# Ranking antibody variants against a DUF1433 protein

The surface this binder covers is a patch of β-strands and neighbouring loops on a DUF1433 domain-containing protein from Bacillaceae. The binder is an antibody Fv, made of a heavy and a light variable domain.

Target sequence: MLSIVIMILLGGCQGDQYDKATTQKAGATATSYMNKNFLIEDIALGETYQTEMGGMAIEGTVNGDKKFTIHLNEDFTVDGLAIRTKNFPPRKDGCEEKVCDY

Starting design: VH: QVQLVQSGAEVKKPGSSVKVSCKASGYTFIRFALEWVRQAPGQGLEWMGIIIPIRGTTDYNQRFKGRVTITADESTSTAYMELSSLRSEDTAVYYCARVEPAMSYALDLWGQGTLVTVSS VL: DIVMTQTPLSLSVTPGQPASISCRSSQSLVNSRGYELLHWYLQKPGQSPQLLIYEGEYQFSGVPDRFSGSGSGTDFTLKISRVEAEDVGVYYCMQTLQRPHTFGQGTKLEIK

A model of the two together, with the target as the first chain:
Amino acid sequence: MLSIVIMILLGGCQGDQYDKATTQKAGATATSYMNKNFLIEDIALGETYQTEMGGMAIEGTVNGDKKFTIHLNEDFTVDGLAIRTKNFPPRKDGCEEKVCDY
Amino acid sequence: QVQLVQSGAEVKKPGSSVKVSCKASGYTFIRFALEWVRQAPGQGLEWMGIIIPIRGTTDYNQRFKGRVTITADESTSTAYMELSSLRSEDTAVYYCARVEPAMSYALDLWGQGTLVTVSS
Amino acid sequence: DIVMTQTPLSLSVTPGQPASISCRSSQSLVNSRGYELLHWYLQKPGQSPQLLIYEGEYQFSGVPDRFSGSGSGTDFTLKISRVEAEDVGVYYCMQTLQRPHTFGQGTKLEIK
């Protein structure tokens, strides 16, 4: 409930590399992917940015302070995920050995 | 299963060339960069170069002075590393490895290695 | 090129005891987003290297909890809280901040 402030600030947007429509689609994929694959209580998305290899990445947190970065393809499918915290929430049952649909 | 499978061991004479293949399976080939790393007997790891198939670009360690060429064939999901003007010092195990950009380009998947022996 | 220096180059450890390996870089490995572009690999005898720790501190999937990474900037440490027989091999740090990517010289871990 209280976790959405970061998305609003970025989505309202001053000077970011991606336009608002792209950022909104990317955020929707990131949110769906994380909710469908992990046992999380909340998610807050941070900056959407372009990597040096030209890919799209989104920083975020789950459950208040558990950091991750998710990478997306040009078609807004997930390319990769880096967990940047210890004690990250576990994957949902059935999603431990495969990516669940998002 | 996700894997990189390399071509078999080769014995080469000085002055010749070798081309090592690296076939990817279990993931979308064009969406990941591949790097080549070599290891001389009893020695450490040496970065040779990278290919980024989705961008069509390569970059090489200048220590090889233009002797290395890395290519990729999307239709077969295979990358190649060719090393020319071989010397005995090029005797090494050659690895291909997948770059994970989400983990700041850590190498999260490695081929089994290809021994190239350069001797007269 | 960024030079990576590992110490010690060789380490002999009694099973169950801790081990610590240092990696120092010739310049800071922090990128513009604040990430530490330093990774740790283990090469077991006769095998390809395998990723243990990425970005200085995060465990790769399937890596036992006894492996941990710490450090920042130019100084990084890999620790094994209780060494086991399967931990034998050569440990390498690698930076990916600049091309050419570079490795430390390796630290050989043995059981005594």
């Amino acid at each position: 409930m209280l976790s959405i402030v970061i998305m609003i600030l970025l989505g309202g947007c001053q000077g970011d590399q991606y336009d608002k429509a792209t950022t909104q689609k990317a955020g929707a994929t990131a949110t769906s992917y994380m909710n469908k694959n992990f046992l999380i209580e909340d998610i807050a998305l941070g900056e959407t940015y372009q990597t040096e290899m030209g890919g799209m990445a989104i920083e975020g947190t789950v459950n208040g302070d558990k950091k991750f970065t998710i990478h997306l393809n040009e078609d807004f499918t997930v390319d990769g995920l880096a967990i940047r915290t210890k004690n990250f929430p576990p994957r949902k049952d059935g999603c431990e050995e495969k990516v669940c649909d998002y | 299963q996700v894997q990189l499978v390399q071509s078999g061991a080769e014995v080469k004479k000085p002055g010749s060339s070798v081309k090592v293949s690296c076939k990817a399976s279990g993931y979308t080939f064009i969406r990941f960069a591949l790097e080549w790393v070599r290891q001389a007997p009893g020695q450490g790891l040496e970065w040779m170069g990278i290919i980024i198939p989705i961008r069509g670009t390569t970059d090489y360690n200048q220590r090889f002075k233009g002797r290395v060429t890395i290519t990729a064939d999307e239709s077969t999901s295979t990358a190649y590393m060719e090393l020319s003007s071989l010397r005995s010092e090029d005797t090494a195990v050659y690895y291909c490895a997948r770059v994970e950009p989400a983990m700041s380009y850590a190498l999260d998947l490695w081929g089994q290695g290809t021994l190239v022996t350069v001797s007269s | 090129d960024i030079v990576m220096t590992q110490t010690p180059l060789s380490l002999s450890v009694t099973p169950g005891q801790p081990a610590s390996i240092s990696c120092r870089s010739s310049q800071s490995l922090v990128n513009s987003r604040g990430y530490e572009l330093l990774h740790w690999y283990l090469q077991k005898p006769g095998q390809s290297p395998q990723l243990l720790i990425y970005e200085g501190e995060y465990q790769f999937s399937g890596v036992p909890d006894r492996f941990s990474g710490s450090g920042s900037g130019t100084d990084f440490t890999l620790k094994i809280s209780r060494v086991e027989a399967e931990d034998v091999g050569v440990y390498y740090c690698m930076q990916t901040l600049q091309r050419p990517h570079t490795f430390g010289q390796g630290t050989k871990l043995e059981i005594k």

Binder residues carry H: for the heavy chain or L: for the light, and target residues have no prefix. Numbering runs sequentially along each chain. Each candidate is compared with the parent, the best design so far. All structures and outcomes come from prediction, so real binding may differ.

## 1. L:R33→G and L:Y58→N

What happens when CDR-L1 gives up an arginine and CDR-L2 an aromatic ring? The starting design has no reliable placement on the target, so their contacts are unknown.

The candidate ranks worse. Its placement is also uncertain, leaving no contacts to explain the result.

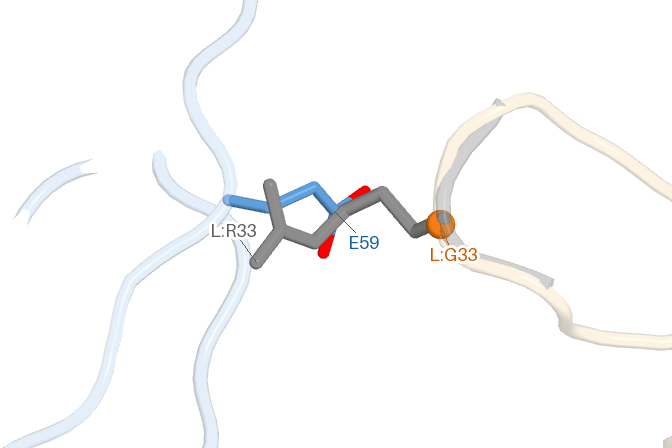
L:R33→G near E59, overlaid on the candidate's pose, with the old side chain gray, the new one orange and the target's residues blue. In every panel, a dashed line is a polar contact in that particular model; a bond that most other predictions lack is treated as absent in the text.

## 2. H:Y105→K and L:Y35→E

Can charged residues replace tyrosines in CDR-H3 and CDR-L1? Neither ring has assignable contacts in this parent.

The pair is predicted to destabilize the complex. Without a dependable pose, the cause stays open.

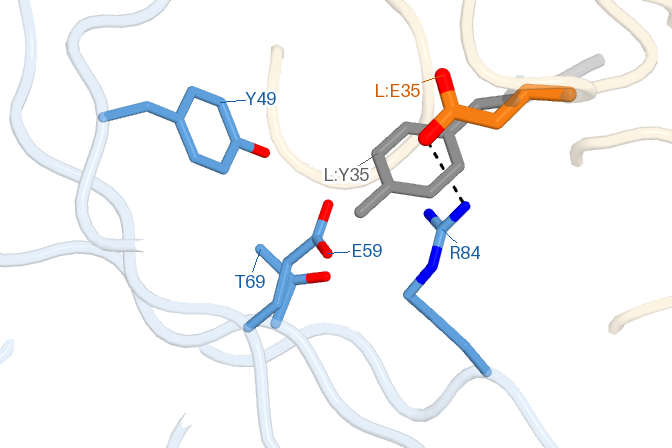
L:Y35→E with Y49, E59, T69 and R84.

## 3. H:A33→P and H:S104→Q

What do a proline in CDR-H1 and a glutamine in CDR-H3 change? The small residues they replace have no known partners.

This candidate ranks far better and becomes the parent. A confident pose emerges, with H:P33 against M53 in a target loop and H:Q104 just grazing R84. Proline may stiffen CDR-H1 while offering methionine a nonpolar surface, but neither edit can be credited alone.

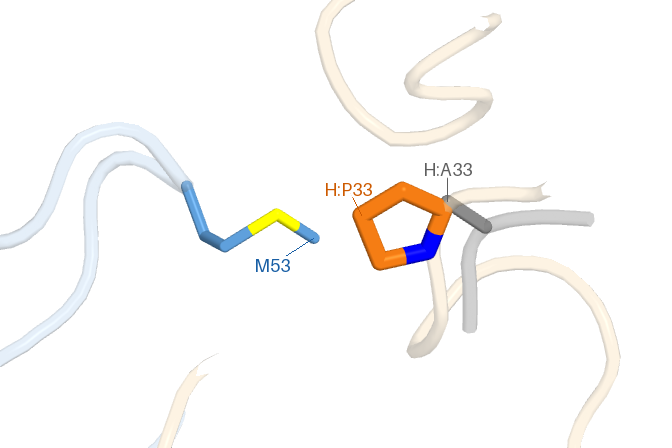
H:A33→P beside M53.

## 4. H:P33→F and L:R33→I

How do two bulky hydrophobic residues fare? H:P33 rests on M53, while L:R33 forms salt bridges with E47 and E59 and lies against Y49.

The modelled interface deteriorates sharply, and the binder can no longer be placed reliably. Phenylalanine may crowd M53, and isoleucine cannot pair with the acids, so either could be responsible.

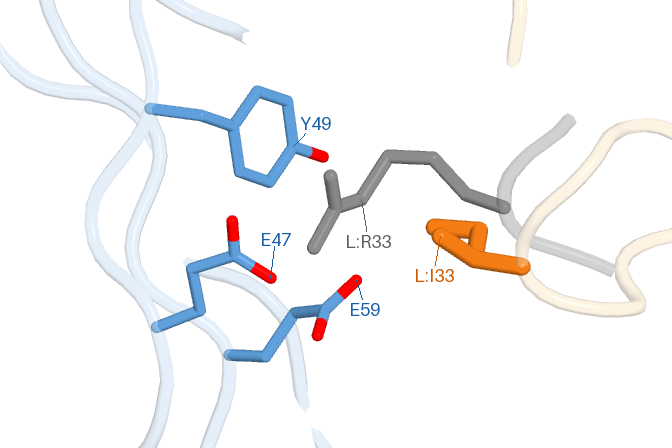
L:R33→I overlaid on the parent's pose, with E47, Y49 and E59.

## 5. H:E100→L

Does it matter if an acid in CDR-H3 becomes nonpolar? H:E100 only brushes G80.

The edit is predicted to stabilize the complex greatly and is carried forward. Contacts do not explain this: leucine finds no steady partner, and H:A102 loses its packing on L81. Perhaps it helps to remove an unpaired charge near an acidic stretch that includes D79.

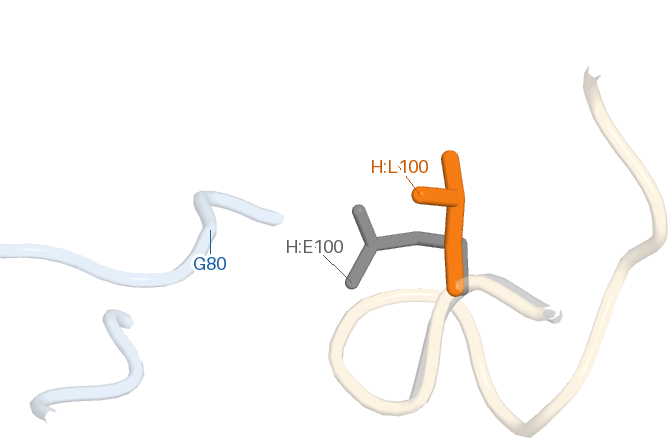
H:E100→L near G80.

## 6. H:Y105→K

What if a positive charge faces E52? In the parent, H:Y105 hydrogen-bonds to that glutamate.

The candidate ranks far worse. Lysine forms a salt bridge with E52 and touches M53, and H:R55 gains a hydrogen bond to the E52 backbone. However, E52 loses its salt bridge with L:R99 and its packing against H:I52. The new pairing seems to displace a more favorable arrangement.

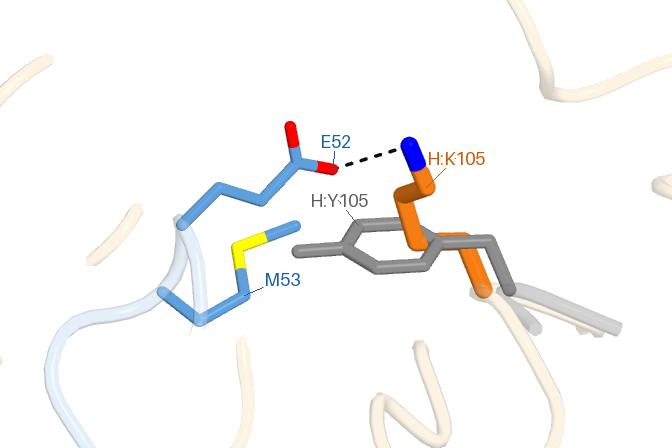
H:Y105→K with E52 and M53.

## 7. L:R99→E

What follows from reversing a charge in CDR-L3? L:R99 makes a salt bridge with E52.

The reversal is predicted to destabilize the complex severely. Glutamate holds no steady target contact, and although H:Y105 now touches M53, both it and H:I52 let go of E52. Replacing the positive partner with an acid probably unsettles the whole cluster.

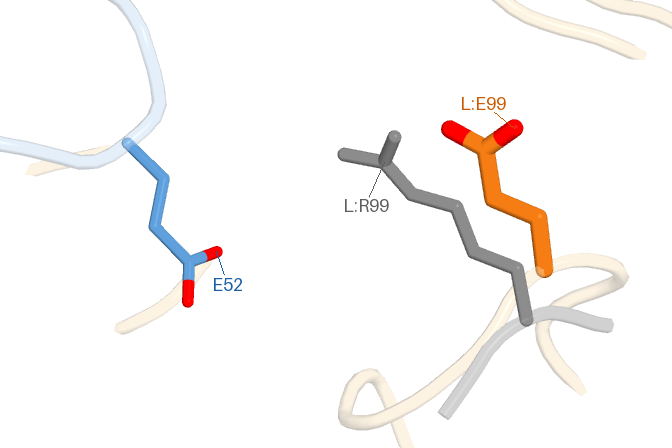
L:R99→E near E52.

## 8. H:R31→Y and H:P33→A

How does CDR-H1 respond to a tyrosine and the return of alanine? H:R31 touches N73, pairs with D75 and hydrogen-bonds to T77, while H:P33 contacts M53.

The result ranks far worse. Tyrosine lies against G54, G55 and E74, hydrogen-bonding to the last. Alanine still meets M53, joined by H:V99, and H:R55 reaches the E52 backbone, but H:I52 and L:R99 lose E52. This suggests a shifted binder, possibly from losing proline's rigidity, though the edits are not separated.

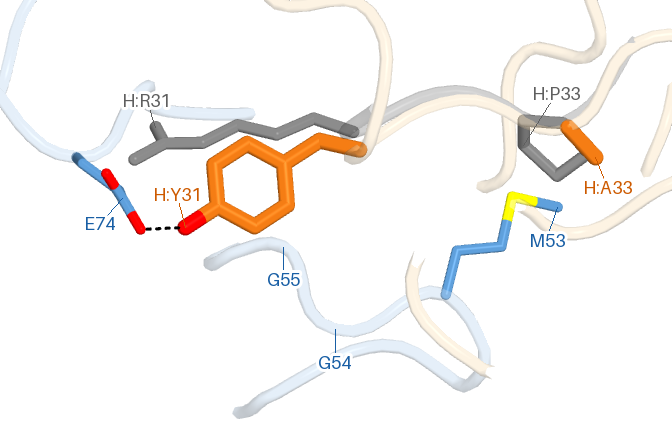
H:R31→Y and H:P33→A overlaid on the candidate's pose, with M53, G54, G55 and E74.

## 9. H:Y105→H

Can a smaller polar ring take over tyrosine's hydrogen bond to E52?

The modelled interface deteriorates. Histidine keeps the bond and packs against E52, but H:I52 loses its contact there, as it does with lysine. Tyrosine's reach may best let several residues share this glutamate.

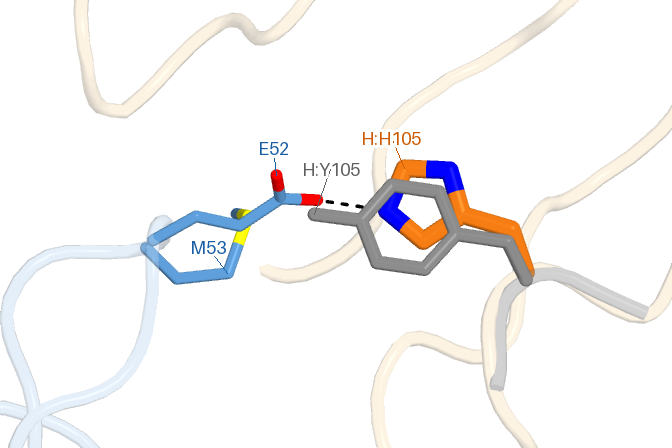
H:Y105→H with E52 and M53.

## 10. H:P101→E and H:M103→T

What does a more polar CDR-H3 do? H:P101 sits against M53, and H:M103 lightly touches L81 and A82.

This pair ranks far worse. Glutamate contacts T51, M53 and H71, hydrogen-bonding to T51 and the M53 backbone, but lies close to D79. Threonine grazes A82 and H:A102 regains L81, while H:I52 loses E52 and L:Y35 loses its bond to T69. Repulsion from D79 or a looser loop may outweigh the added bonds.

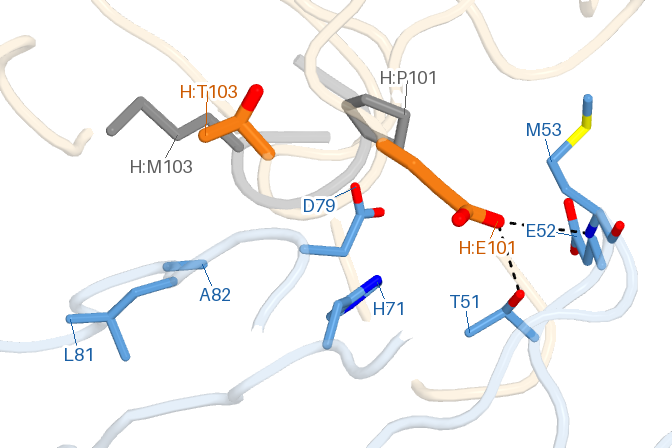
H:P101→E and H:M103→T with T51, M53, H71, D79, L81 and A82.

## 11. H:A102→L and L:Y58→S

What if one side chain grows while another shrinks? H:A102 nestles against H71 and G80. L:Y58 lies along R84 and T85 and hydrogen-bonds to the R84 backbone.

Together the edits are predicted to destabilize the complex greatly, and no trustworthy pose remains. Leucine may not fit against the strands, and serine is probably too short to replace the ring.

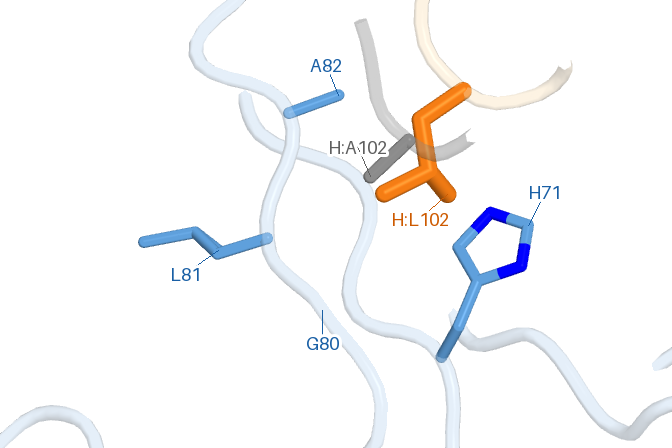
H:A102→L with H71, G80, L81 and A82.

## 12. L:R99→K

Is lysine interchangeable with the arginine that pairs with E52?

The candidate ranks worse. Lysine makes no lasting target contact, and H:I52 slips off E52. Charge alone appears insufficient, with arginine's longer reach and forked tip likely mattering too.

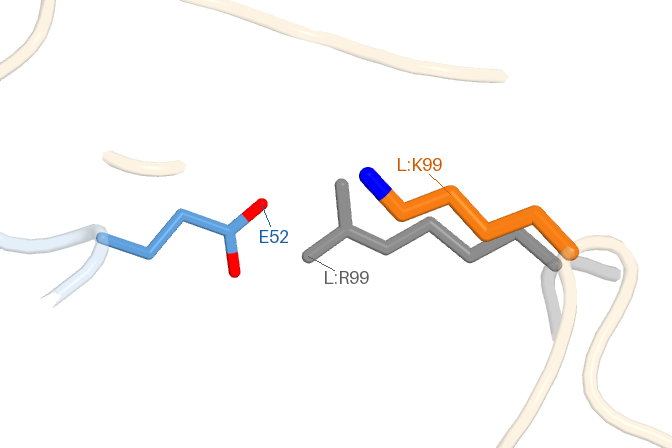
L:R99→K near E52.

## 13. H:I54→L and L:Y35→E

What comes of reshaping a CDR-H2 side chain and adding an acid to CDR-L1? H:I54 skims M53, while L:Y35 hydrogen-bonds to E59 and T69 and leans on R84.

The modelled interface deteriorates badly, and the pose becomes uncertain. Glutamate beside E59 is a plausible cause, although the leucine may contribute.

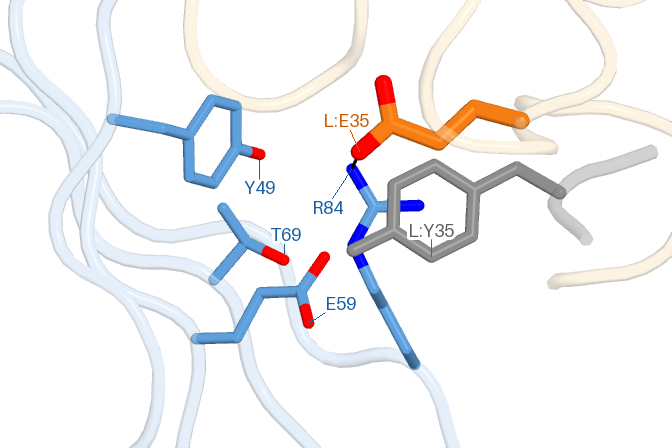
L:Y35→E with Y49, E59, T69 and R84.

## 14. L:R33→E and L:Y35→R

Can the charges in CDR-L1 be rearranged? L:R33 engages E47, Y49 and E59, and L:Y35 meets E59, T69 and R84.

The candidate ranks far worse and cannot be placed with confidence. Glutamate would face two acids, and the new arginine would approach R84, so both may meet repulsion.

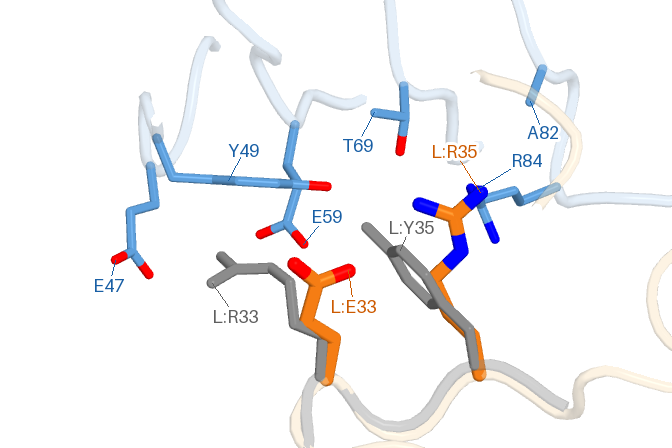
L:R33→E and L:Y35→R overlaid on the parent's pose, with E47, Y49, E59, T69 and R84.

## 15. L:Y54→T and L:Y58→L

How do nonaromatic residues fare along the target's backbone? The framework residue L:Y54 hydrogen-bonds to the main chain of I83. L:Y58 does the same at R84 while covering R84 and T85.

The edits are predicted to destabilize the complex strongly, leaving the pose unresolved. Threonine probably lacks the reach for such a bond, and leucine's side chain cannot form one.

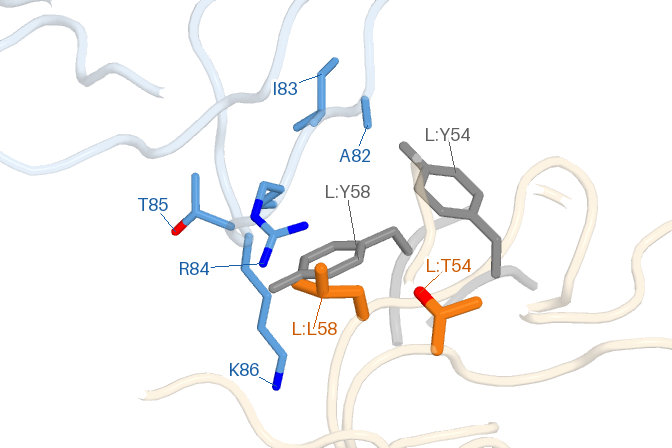
L:Y54→T and L:Y58→L with A82, I83, R84, T85 and K86.

## 16. H:R31→Y and H:F32→R

What if CDR-H1 carries its ring and its charge in the opposite order? H:R31 contacts N73, D75 and T77, whereas H:F32 only just reaches M53 and D79.

The modelled interface improves, and both edits are kept. Tyrosine rests on N73 and D75 and hydrogen-bonds to D75. Arginine packs against D79, forming a salt bridge and a hydrogen bond to its backbone, and H:A102 regains L81. Engaging D79 while still holding D75 may explain the gain. Since H:R31→Y also appears in candidate 8, its value may depend on its neighbours.

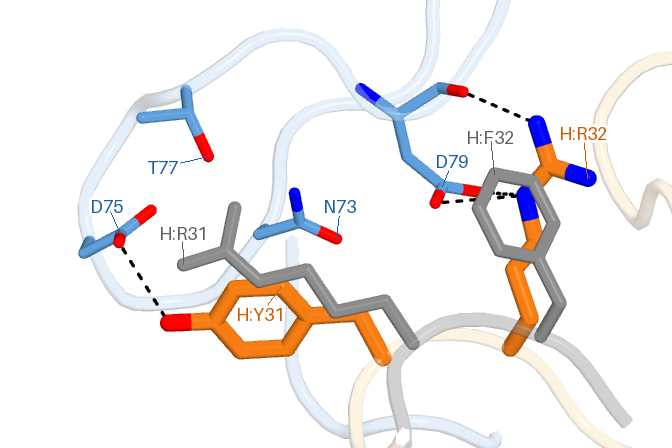
H:R31→Y and H:F32→R with N73, D75, T77 and D79.

## What this target wants from a binder

Candidate 16 is the best overall and ranks far better than the start. It carries H:R31→Y, H:F32→R, H:A33→P, H:E100→L and H:S104→Q, and its interface is confidently predicted.

Final design: VH: QVQLVQSGAEVKKPGSSVKVSCKASGYTFIYRPLEWVRQAPGQGLEWMGIIIPIRGTTDYNQRFKGRVTITADESTSTAYMELSSLRSEDTAVYYCARVLPAMQYALDLWGQGTLVTVSS VL: DIVMTQTPLSLSVTPGQPASISCRSSQSLVNSRGYELLHWYLQKPGQSPQLLIYEGEYQFSGVPDRFSGSGSGTDFTLKISRVEAEDVGVYYCMQTLQRPHTFGQGTKLEIK

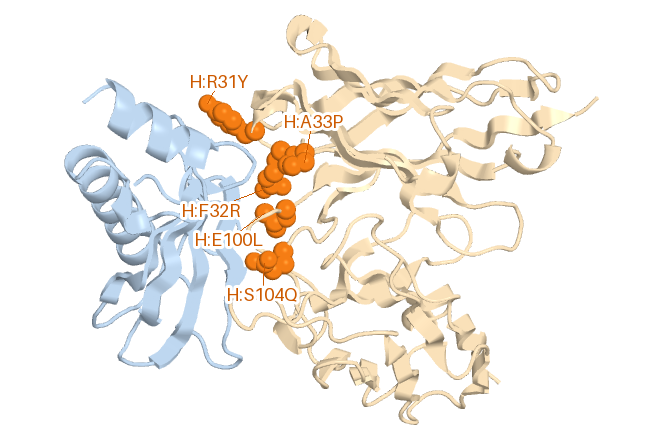
The final complex, with the target pale blue, the binder pale orange and side chains that differ from the start as orange spheres.

The predictions favor well-placed arginines opposite the target's acids: H:R32 at D79, L:R33 at E47 and L:R99 at E52. Tyrosines supply hydrogen bonds, with H:Y31 at D75, H:Y105 at E52, L:Y35 at E59, and L:Y54 and L:Y58 along the backbone of I83 and R84. Nonpolar H:P33, H:I52, H:I54 and H:P101 surround M53, while small H:A102 fits against the strands. Many of these preferences rest on paired edits or on contacts alone.

Single edits give the clearest guidance, favoring leucine over glutamate at H:100, tyrosine at H:105 and arginine at L:99. More tentatively, the predictions argue against acids near E47, E59 or D79, bulk at H:33 or H:102, and new contacts that cost E52 its existing partners.